# Shaping a minibinder against a TIGR01244 family phosphatase

The target is a TIGR01244 family phosphatase from Hyphomonadaceae.

Target sequence: MVHNFRKITDHFYAAPQIEPDEIDVAASEGFAAIIMNRPDGETPDQPATALIKDRADANQLPFVHIPITAPPQMSDVKATLEVLKAHEGEKVLAFCRSGTRSTTLWAYAVALDKAMPVNDILTAAMNGGYDLSPHRPALEALFAL

Starting binder: QSESSSSYREKAEEFQTKLTVLSFFIPLYRKKGENESLREKIEKYYDEAKRLFEELESMKDDFSEEEFEFFRRDFERIAEAVKKALQ

Computed backbone of the complex, before any changes:
């Protein structure tokens, strides 16, 4: 695959760090929104957030920055869920350094919404290459809310 | 400031996962009416998070000052939330 957009579900994909040119690819492949879960300046070789946002704006592609440097809070989970709901039936692409934080936030949002059983959430993440099994207790807690 | 995978990054991820799990047990504990089984899980996860934080403190030079301060701030915030929830 030329671009490492990992399918989690038909409507959610996760990726490691995305270069600005890859935003053009995301637009051409029909993604309706971009979520960035990586704080600006986390590593020296990271593209500036502004460059990625400018490229998304040039493609009229909604860009949402939900940076996580610590465990996500409920507000991060709810913000993620809002994006997913705003784009229901469409493809959303989220990225961080490796894609793990992005997939974790997706999993927590879906669990909170009760949109998928926890076992299905873990299976979907694994099919995209993300082992979220250590997060099962958090997913169960969110699902029980 | 390491870019490469190492045992200290794995330890940090374990710590962050424990804090995350713990932080979501608290609202569940309040919703279900305080029950002893969930109280015991909260106490267990808190003890584990504390142990992990102490391990991270012993390796703090492997992290940026800002990154380690986030670990401390988050641990202290969760510890206070646990204290309030179990009182």

All structures and outcomes here are predictions from a structural model, and none has been verified by experiment.

## 1. Leu28Ile + Asp74Leu

Leu28, in the binder's first helix, rests against the target's Ala141, Ala144 and Leu145. Asp74, in its third helix, grazes target Ala70 and Pro71. Is Leu28Ile + Asp74Leu predicted to make a better, worse or equivalent binder?

A far worse one, which the model cannot place reliably. Isoleucine branches closer to the backbone and may fit the patch poorly, though either replacement could be responsible.

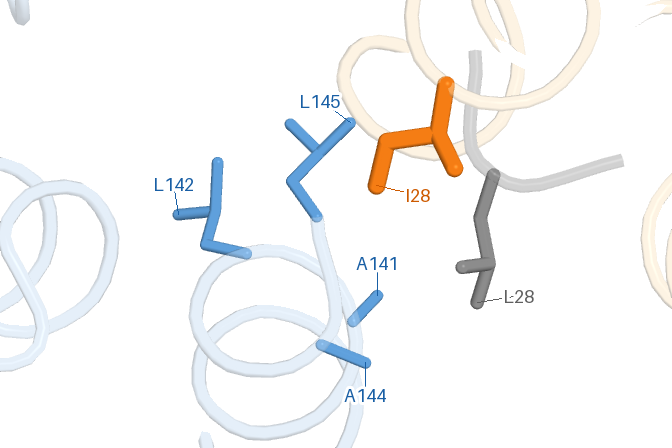
Leu28Ile beside target Ala141, Leu142, Ala144 and Leu145, with the old side chain gray, the new one orange and target residues blue. Only one of the repeated predictions is pictured each time, with dashes for its possible hydrogen bonds; some don't hold up in repeat predictions, and the text doesn't count them.

## 2. Glu13Ile + Leu19Lys

In the binder's first helix, Glu13 makes no lasting target contact, while Leu19 lies against the target's Pro71. Is Glu13Ile + Leu19Lys expected to help binding, hinder it, or neither?

It hinders predicted binding severely, leaving no dependable arrangement. Lysine may be a poor partner for the nonpolar proline ring, but its effect is not isolated.

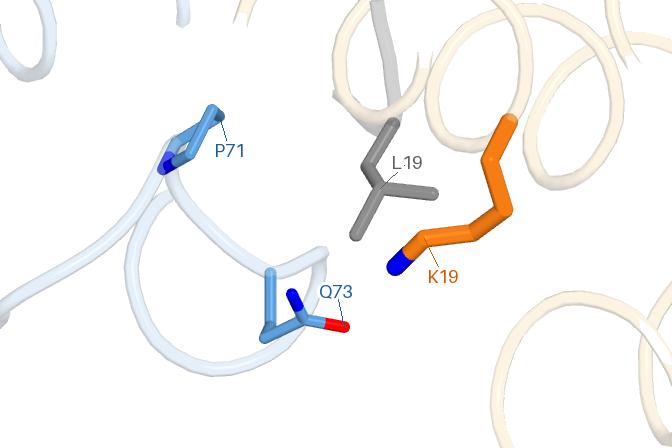
Leu19Lys near target Pro71 and Gln73.

## 3. Leu28Ser

Binder Leu28 covers the target's Ala141, Ala144 and Leu145. Does Leu28Ser raise, lower or preserve predicted binding?

It lowers it sharply, and the binder's position becomes uncertain. Small, polar serine probably cannot replace leucine's hydrophobic contact with this patch.

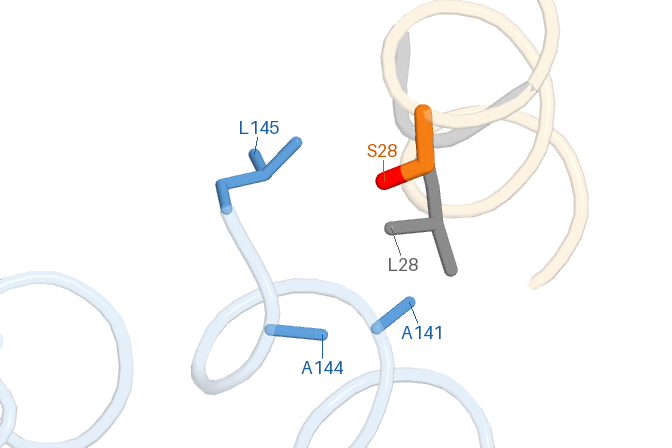
Leu28Ser overlaid on the earlier pose, with target Ala141, Ala144 and Leu145.

## 4. Gln16Tyr + Tyr45Ile

Binder Gln16, in the first helix, skims target Thr69, Ala70 and Pro71. Tyr45, in the second, lightly touches target Pro137. Does Gln16Tyr + Tyr45Ile leave predicted binding intact?

No, it impairs it, and no convincing complex emerges. Such light contacts do not explain the loss or show which replacement causes it.

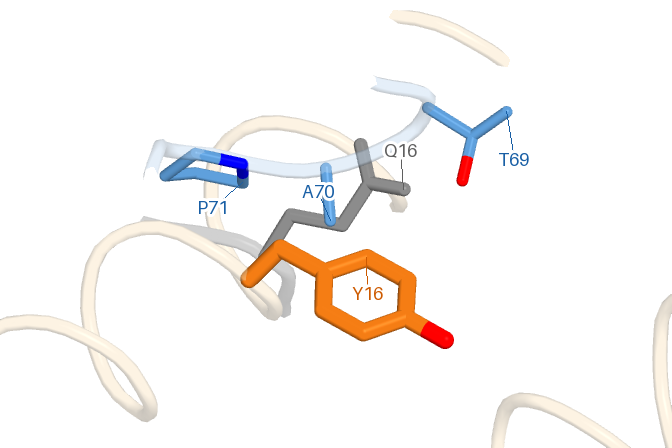
Gln16Tyr near target Thr69, Ala70 and Pro71.

## 5. Pro27Asn + Leu28Lys

Binder Pro27 and Leu28 both lean on the target's last residue, Leu145, and Leu28 also meets Ala141 and Ala144. What happens to predicted affinity with Pro27Asn + Leu28Lys?

It falls steeply, with no trustworthy binding geometry. A polar amide and a charge plausibly both clash with the nonpolar character of this surface.

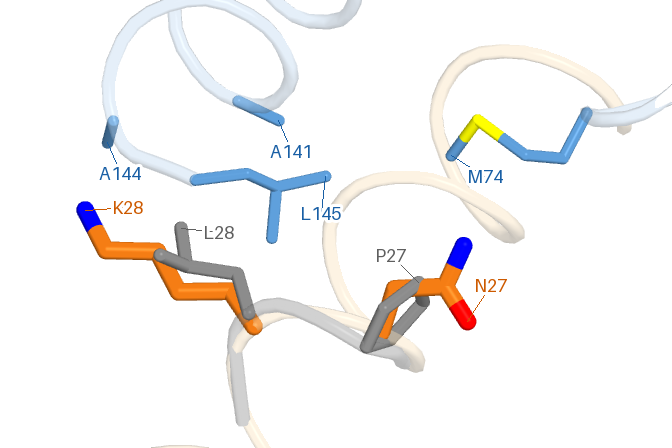
Pro27Asn + Leu28Lys overlaid on the earlier pose, with target Met74, Ala141, Ala144 and Leu145.

## 6. Phe24Tyr + Asp74Ala

Phe24, in the binder's first helix, nestles among target Met74, Val77, Tyr108 and Leu142, while binder Asp74 brushes Ala70 and Pro71. Should Phe24Tyr + Asp74Ala give a better, worse or equivalent binder?

A worse one, the model predicts, without settling on a placement. Tyrosine's hydroxyl may be costly to bury in this hydrophobic pocket, although Asp74Ala could contribute.

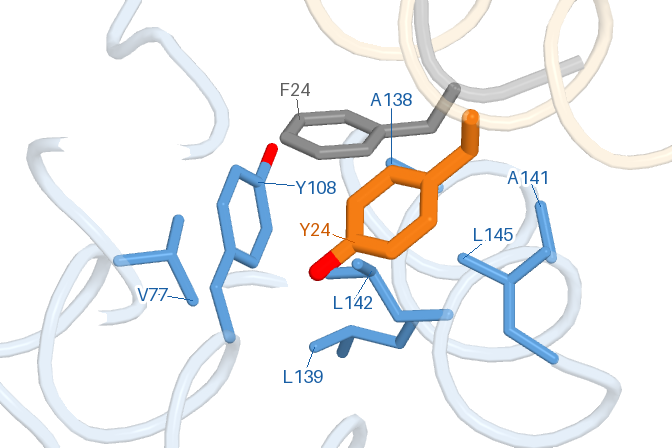
Phe24Tyr overlaid on the earlier pose, among target residues including Val77, Tyr108 and Leu142.

## 7. Thr20Tyr + Lys31Glu

Along the binder's first helix, Thr20 sits against target Pro72 and Tyr108. Lys31 touches target Leu145 and hydrogen-bonds to its backbone. Is Thr20Tyr + Lys31Glu a predicted help, a hindrance, or neither?

A major hindrance, leaving the binding mode unclear. Tyrosine may be too bulky here, and glutamate cannot donate lysine's hydrogen bond. Either could account for the loss.

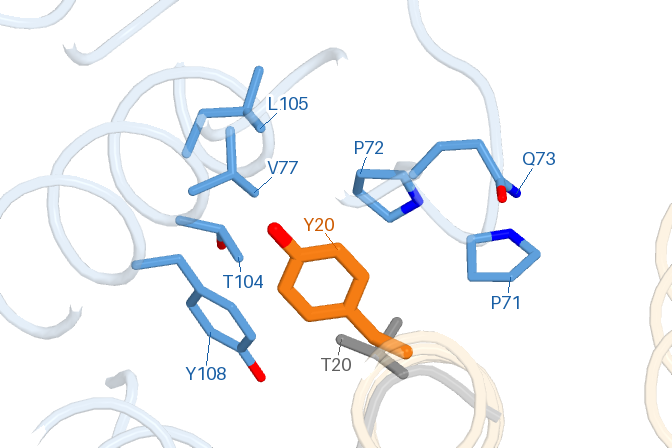
Thr20Tyr among target residues including Pro72, Val77 and Tyr108.

## 8. Arg9Asp + Thr17Gly

In the binder's first helix, Arg9 lies near the target's similarly charged Arg97, and Thr17 contacts target Pro134 and His135. Does Arg9Asp + Thr17Gly raise, lower or preserve computed binding?

It lowers it greatly, and the binder finds no reliable position. Any relief from charge repulsion may be outweighed by glycine, which removes a contacting side chain and tends to loosen helices.

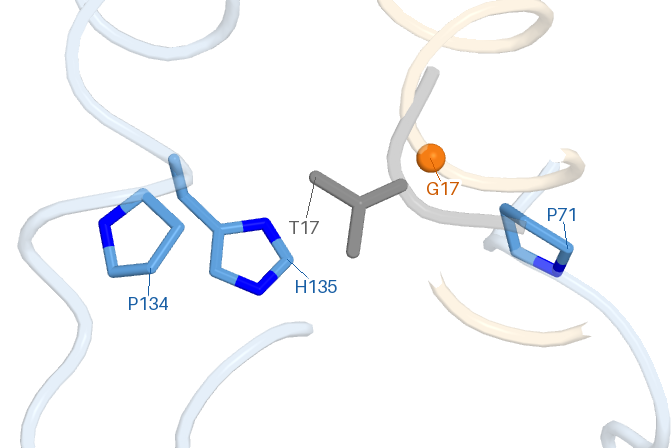
Thr17Gly near target Pro71, Pro134 and His135.

## 9. Thr17Ile

Binder Thr17 rests on the target's Pro134 and His135. Does Thr17Ile leave predicted binding intact?

Yes, and it improves it. Ile17 keeps both partners, while the binder shifts and its Leu28 loses touch with target Ala141. Isoleucine retains threonine's branching but offers more nonpolar surface, which probably suits these two rings. This variant replaces the starting binder as the working design.

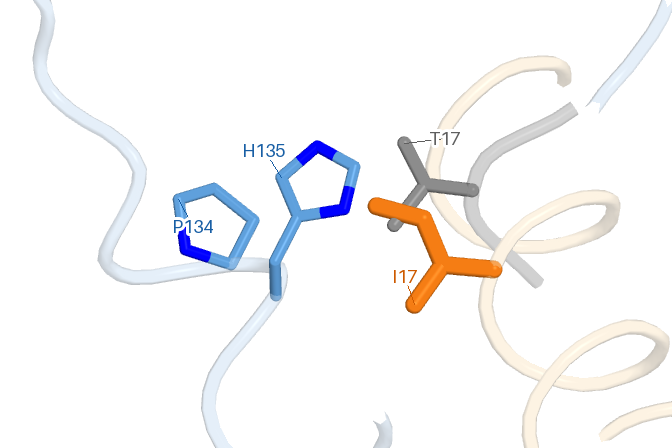
Thr17Ile against target Pro134 and His135.

## 10. Phe24Trp + Phe70Leu

Binder Phe24 now contacts target Met74, Tyr108, Ala138, Ala141 and Leu142. Phe70, in the binder's third helix, has no consistent partner on the target. What happens to modelled affinity with Phe24Trp + Phe70Leu?

It drops heavily, and the model cannot place the binder with confidence. Tryptophan may overfill the pocket, though an indirect effect of Phe70Leu is also possible.

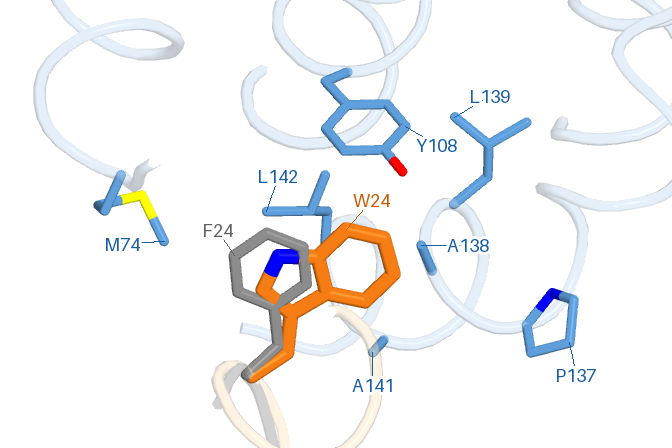
Phe24Trp overlaid on the earlier pose, among target residues including Met74, Tyr108 and Leu142.

## 11. Leu28Met

In the working design, binder Leu28 meets target Ala144 and Leu145. Is Leu28Met predicted to bind better, worse or equally well?

Far worse, with no dependable complex. Methionine is hydrophobic too, but unbranched and more flexible. Together with the earlier replacements here, this suggests that leucine's shape matters as well as its chemistry.

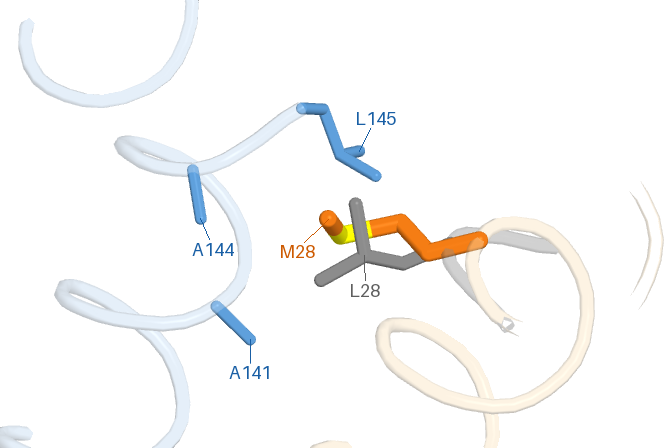
Leu28Met overlaid on the earlier pose, with target Ala141, Ala144 and Leu145.

## 12. Thr20Leu

Binder Thr20 now only grazes target Pro71, Pro72 and Tyr108. Does the model see Thr20Leu as a help to binding, a hindrance, or neither?

A serious hindrance, leaving the placement unresolved. Both leucine and the earlier tyrosine are larger than threonine, so space here may be tight despite the light contact.

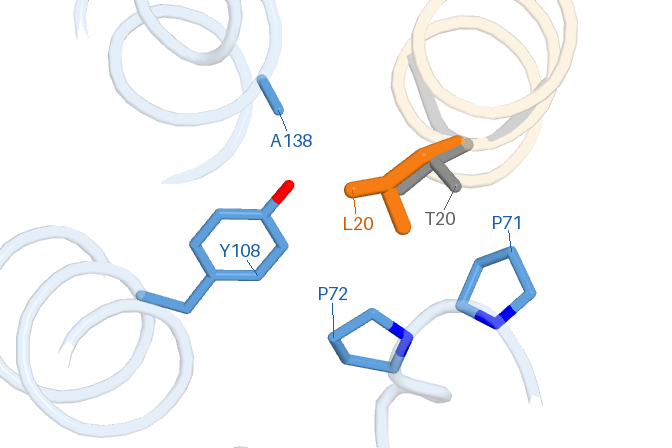
Thr20Leu overlaid on the earlier pose, with target Pro71, Pro72, Tyr108 and Ala138.

## 13. Phe24Asn

Binder Phe24 occupies the pocket lined by target Met74, Tyr108, Ala138, Ala141 and Leu142. Is Phe24Asn expected to raise, lower or preserve binding?

It lowers predicted binding drastically, and no credible arrangement remains. Asparagine probably underfills the pocket and brings polarity into it. Given the tyrosine and tryptophan variants, phenylalanine seems well matched in both size and chemistry.

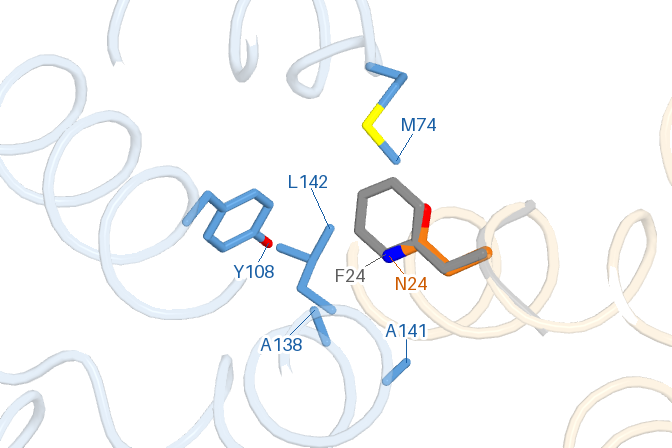
Phe24Asn overlaid on the earlier pose, with target Met74, Tyr108, Ala138, Ala141 and Leu142.

## 14. Val21Ala + Phe25Tyr

In the binder's first helix, Val21 sits on target Pro137 and Ala138, and Phe25 on target Ala141. Does Val21Ala + Phe25Tyr leave computed binding intact?

Yes, and it improves it greatly. Ala21 keeps valine's partners, while Tyr25 lies against Pro137 and Ala141 and hydrogen-bonds to the Pro137 backbone. Binder Leu28 also regains Ala141.

Alanine may let the helices sit closer while tyrosine's hydroxyl adds a polar anchor, but their contributions cannot be separated. Both join Ile17 in the working design.

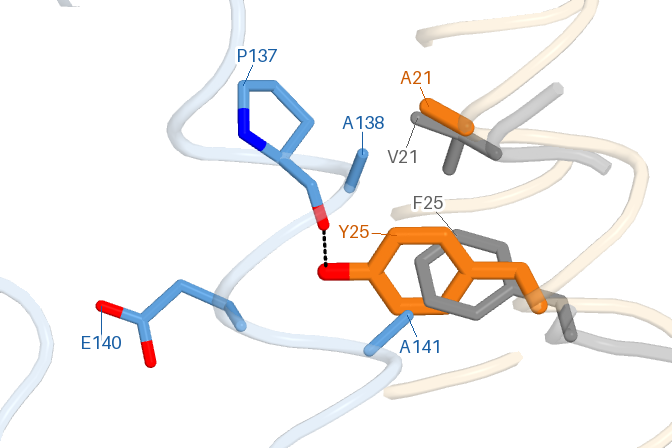
Val21Ala + Phe25Tyr beside target Pro137, Ala138, Glu140 and Ala141.

## 15. Tyr45Arg

Binder Tyr45 now rests against the target's Pro137. What does Tyr45Arg do to predicted affinity?

Affinity falls in the model. Arg45 still reaches Pro137, but binder Thr20 loses its contact with target Tyr108. A flat aromatic ring may suit the proline better than a flexible charged chain, which would also fit the earlier isoleucine variant.

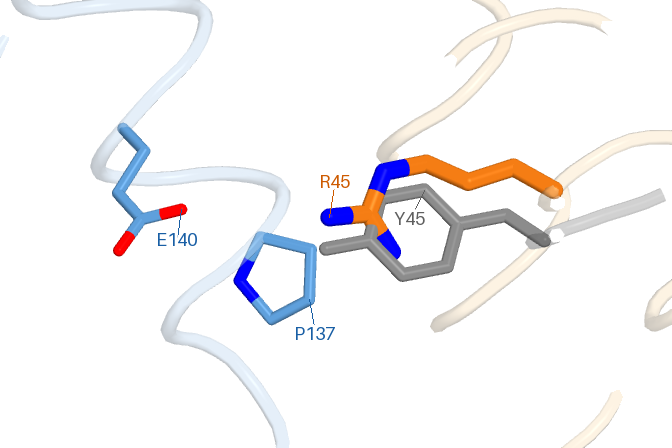
Tyr45Arg near target Pro137 and Glu140.

## 16. Ala21Leu

Binder Ala21 lies against target Pro137 and Ala138. Is Ala21Leu predicted to make a better, worse or equivalent binder?

A much worse one. Leu21 keeps both partners, but binder Gln16 parts from target Pro71, and Ile17 from Pro134 and His135. The larger side chain probably acts as a wedge, lifting the neighboring stretch of helix off the target.

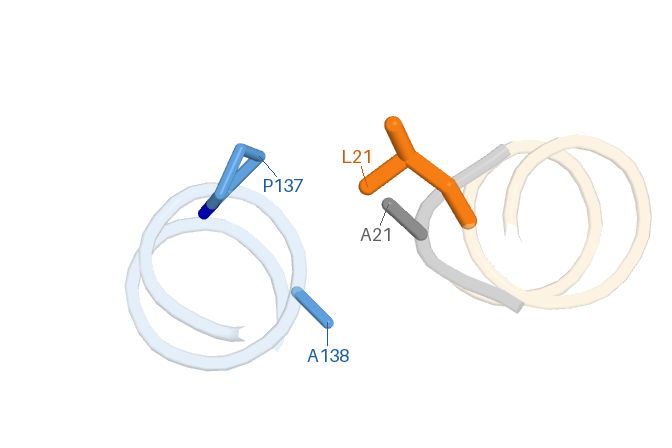
Ala21Leu against target Pro137 and Ala138.

## 17. Lys44Tyr + Asp74Asn

Neither Lys44, in the binder's second helix, nor Asp74, in its third, keeps regular contact with the target. Is Lys44Tyr + Asp74Asn expected to help binding, hinder it, or neither?

Neither, really: predicted binding is about the same. Binder Phe70 gains a contact with target Pro71, but both new side chains stay off the interface, which probably explains the tolerance. The pair is not carried forward.

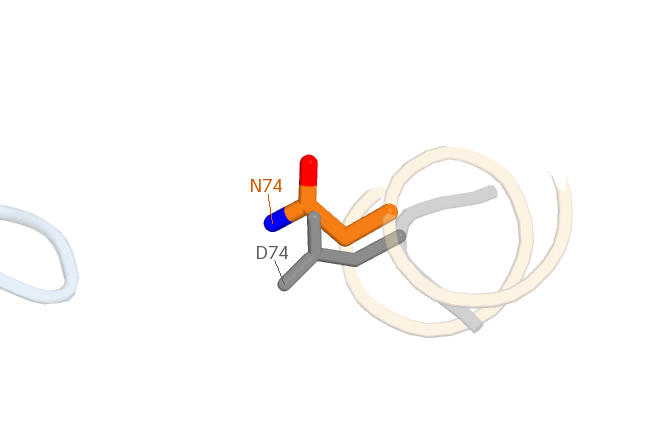
Asp74Asn, with no target residue close enough to be drawn.

## 18. Phe70Arg

Binder Phe70 just brushes the target's Ala70. Does Phe70Arg raise, lower or preserve modelled binding?

It lowers it sharply. Arg70 finds no stable target partner, binder Thr20 leaves Tyr108, and binder Tyr25 loses both its packing and its hydrogen bond with Pro137. Phenylalanine's faint contact cannot explain so much, and it may instead support the binder's own helix packing.

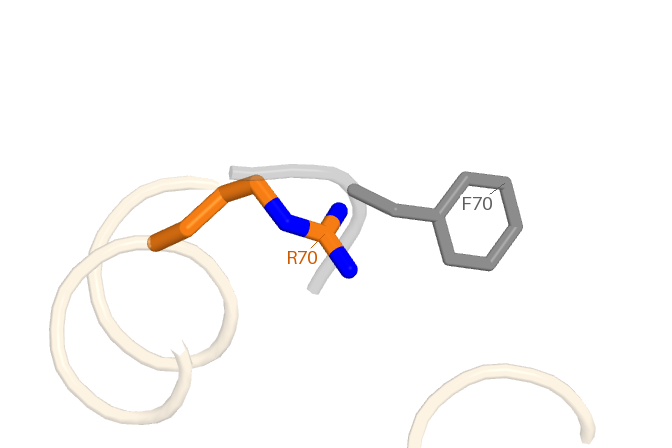
Phe70Arg, with the previous binder overlaid on the new pose and no target residue close enough to be drawn.

## What does this target want from a binder?

The best design is variant 14, carrying Thr17Ile + Val21Ala + Phe25Tyr. It is predicted to bind far better than the starting binder, with a confidently modelled interface.

Final binder: QSESSSSYREKAEEFQIKLTALSFYIPLYRKKGENESLREKIEKYYDEAKRLFEELESMKDDFSEEEFEFFRRDFERIAEAVKKALQ

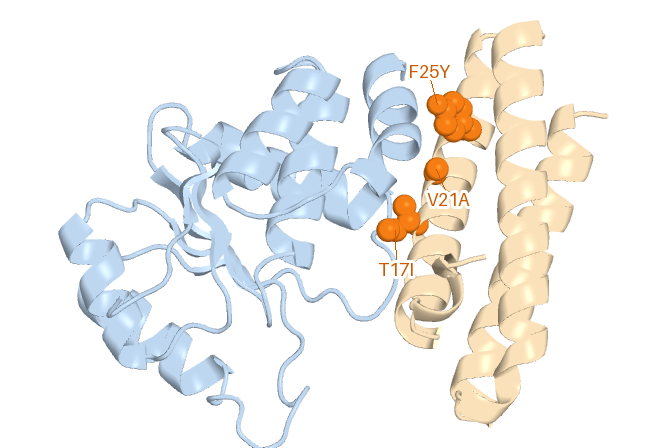
The final complex, with the target pale blue, the binder pale orange and side chains that differ from the start as orange spheres.

The predictions favor a largely hydrophobic, closely fitted face on the binder's first helix. Phe24 fills the pocket formed by target Met74, Tyr108, Ala138 and Leu142, while Leu28 covers Ala141, Ala144 and Leu145. Nonpolar, branched Ile17 suits Pro134 and His135. Small side chains are favored at binder position 20, with threonine against Tyr108, and at 21, with alanine against Pro137 and Ala138.

Binder Tyr25 and Lys31 supply hydrogen bonds to the target backbone at Pro137 and Leu145 respectively. At the edges, binder Gln16 meets Pro71, and an aromatic Tyr45 rests on Pro137.

The predictions argue against bulk at binder positions 20 and 21, polar or differently shaped side chains at 24 and 28, and arginine at 45 or 70. Even a residue with little target contact, such as the binder's Phe70, can be worth keeping.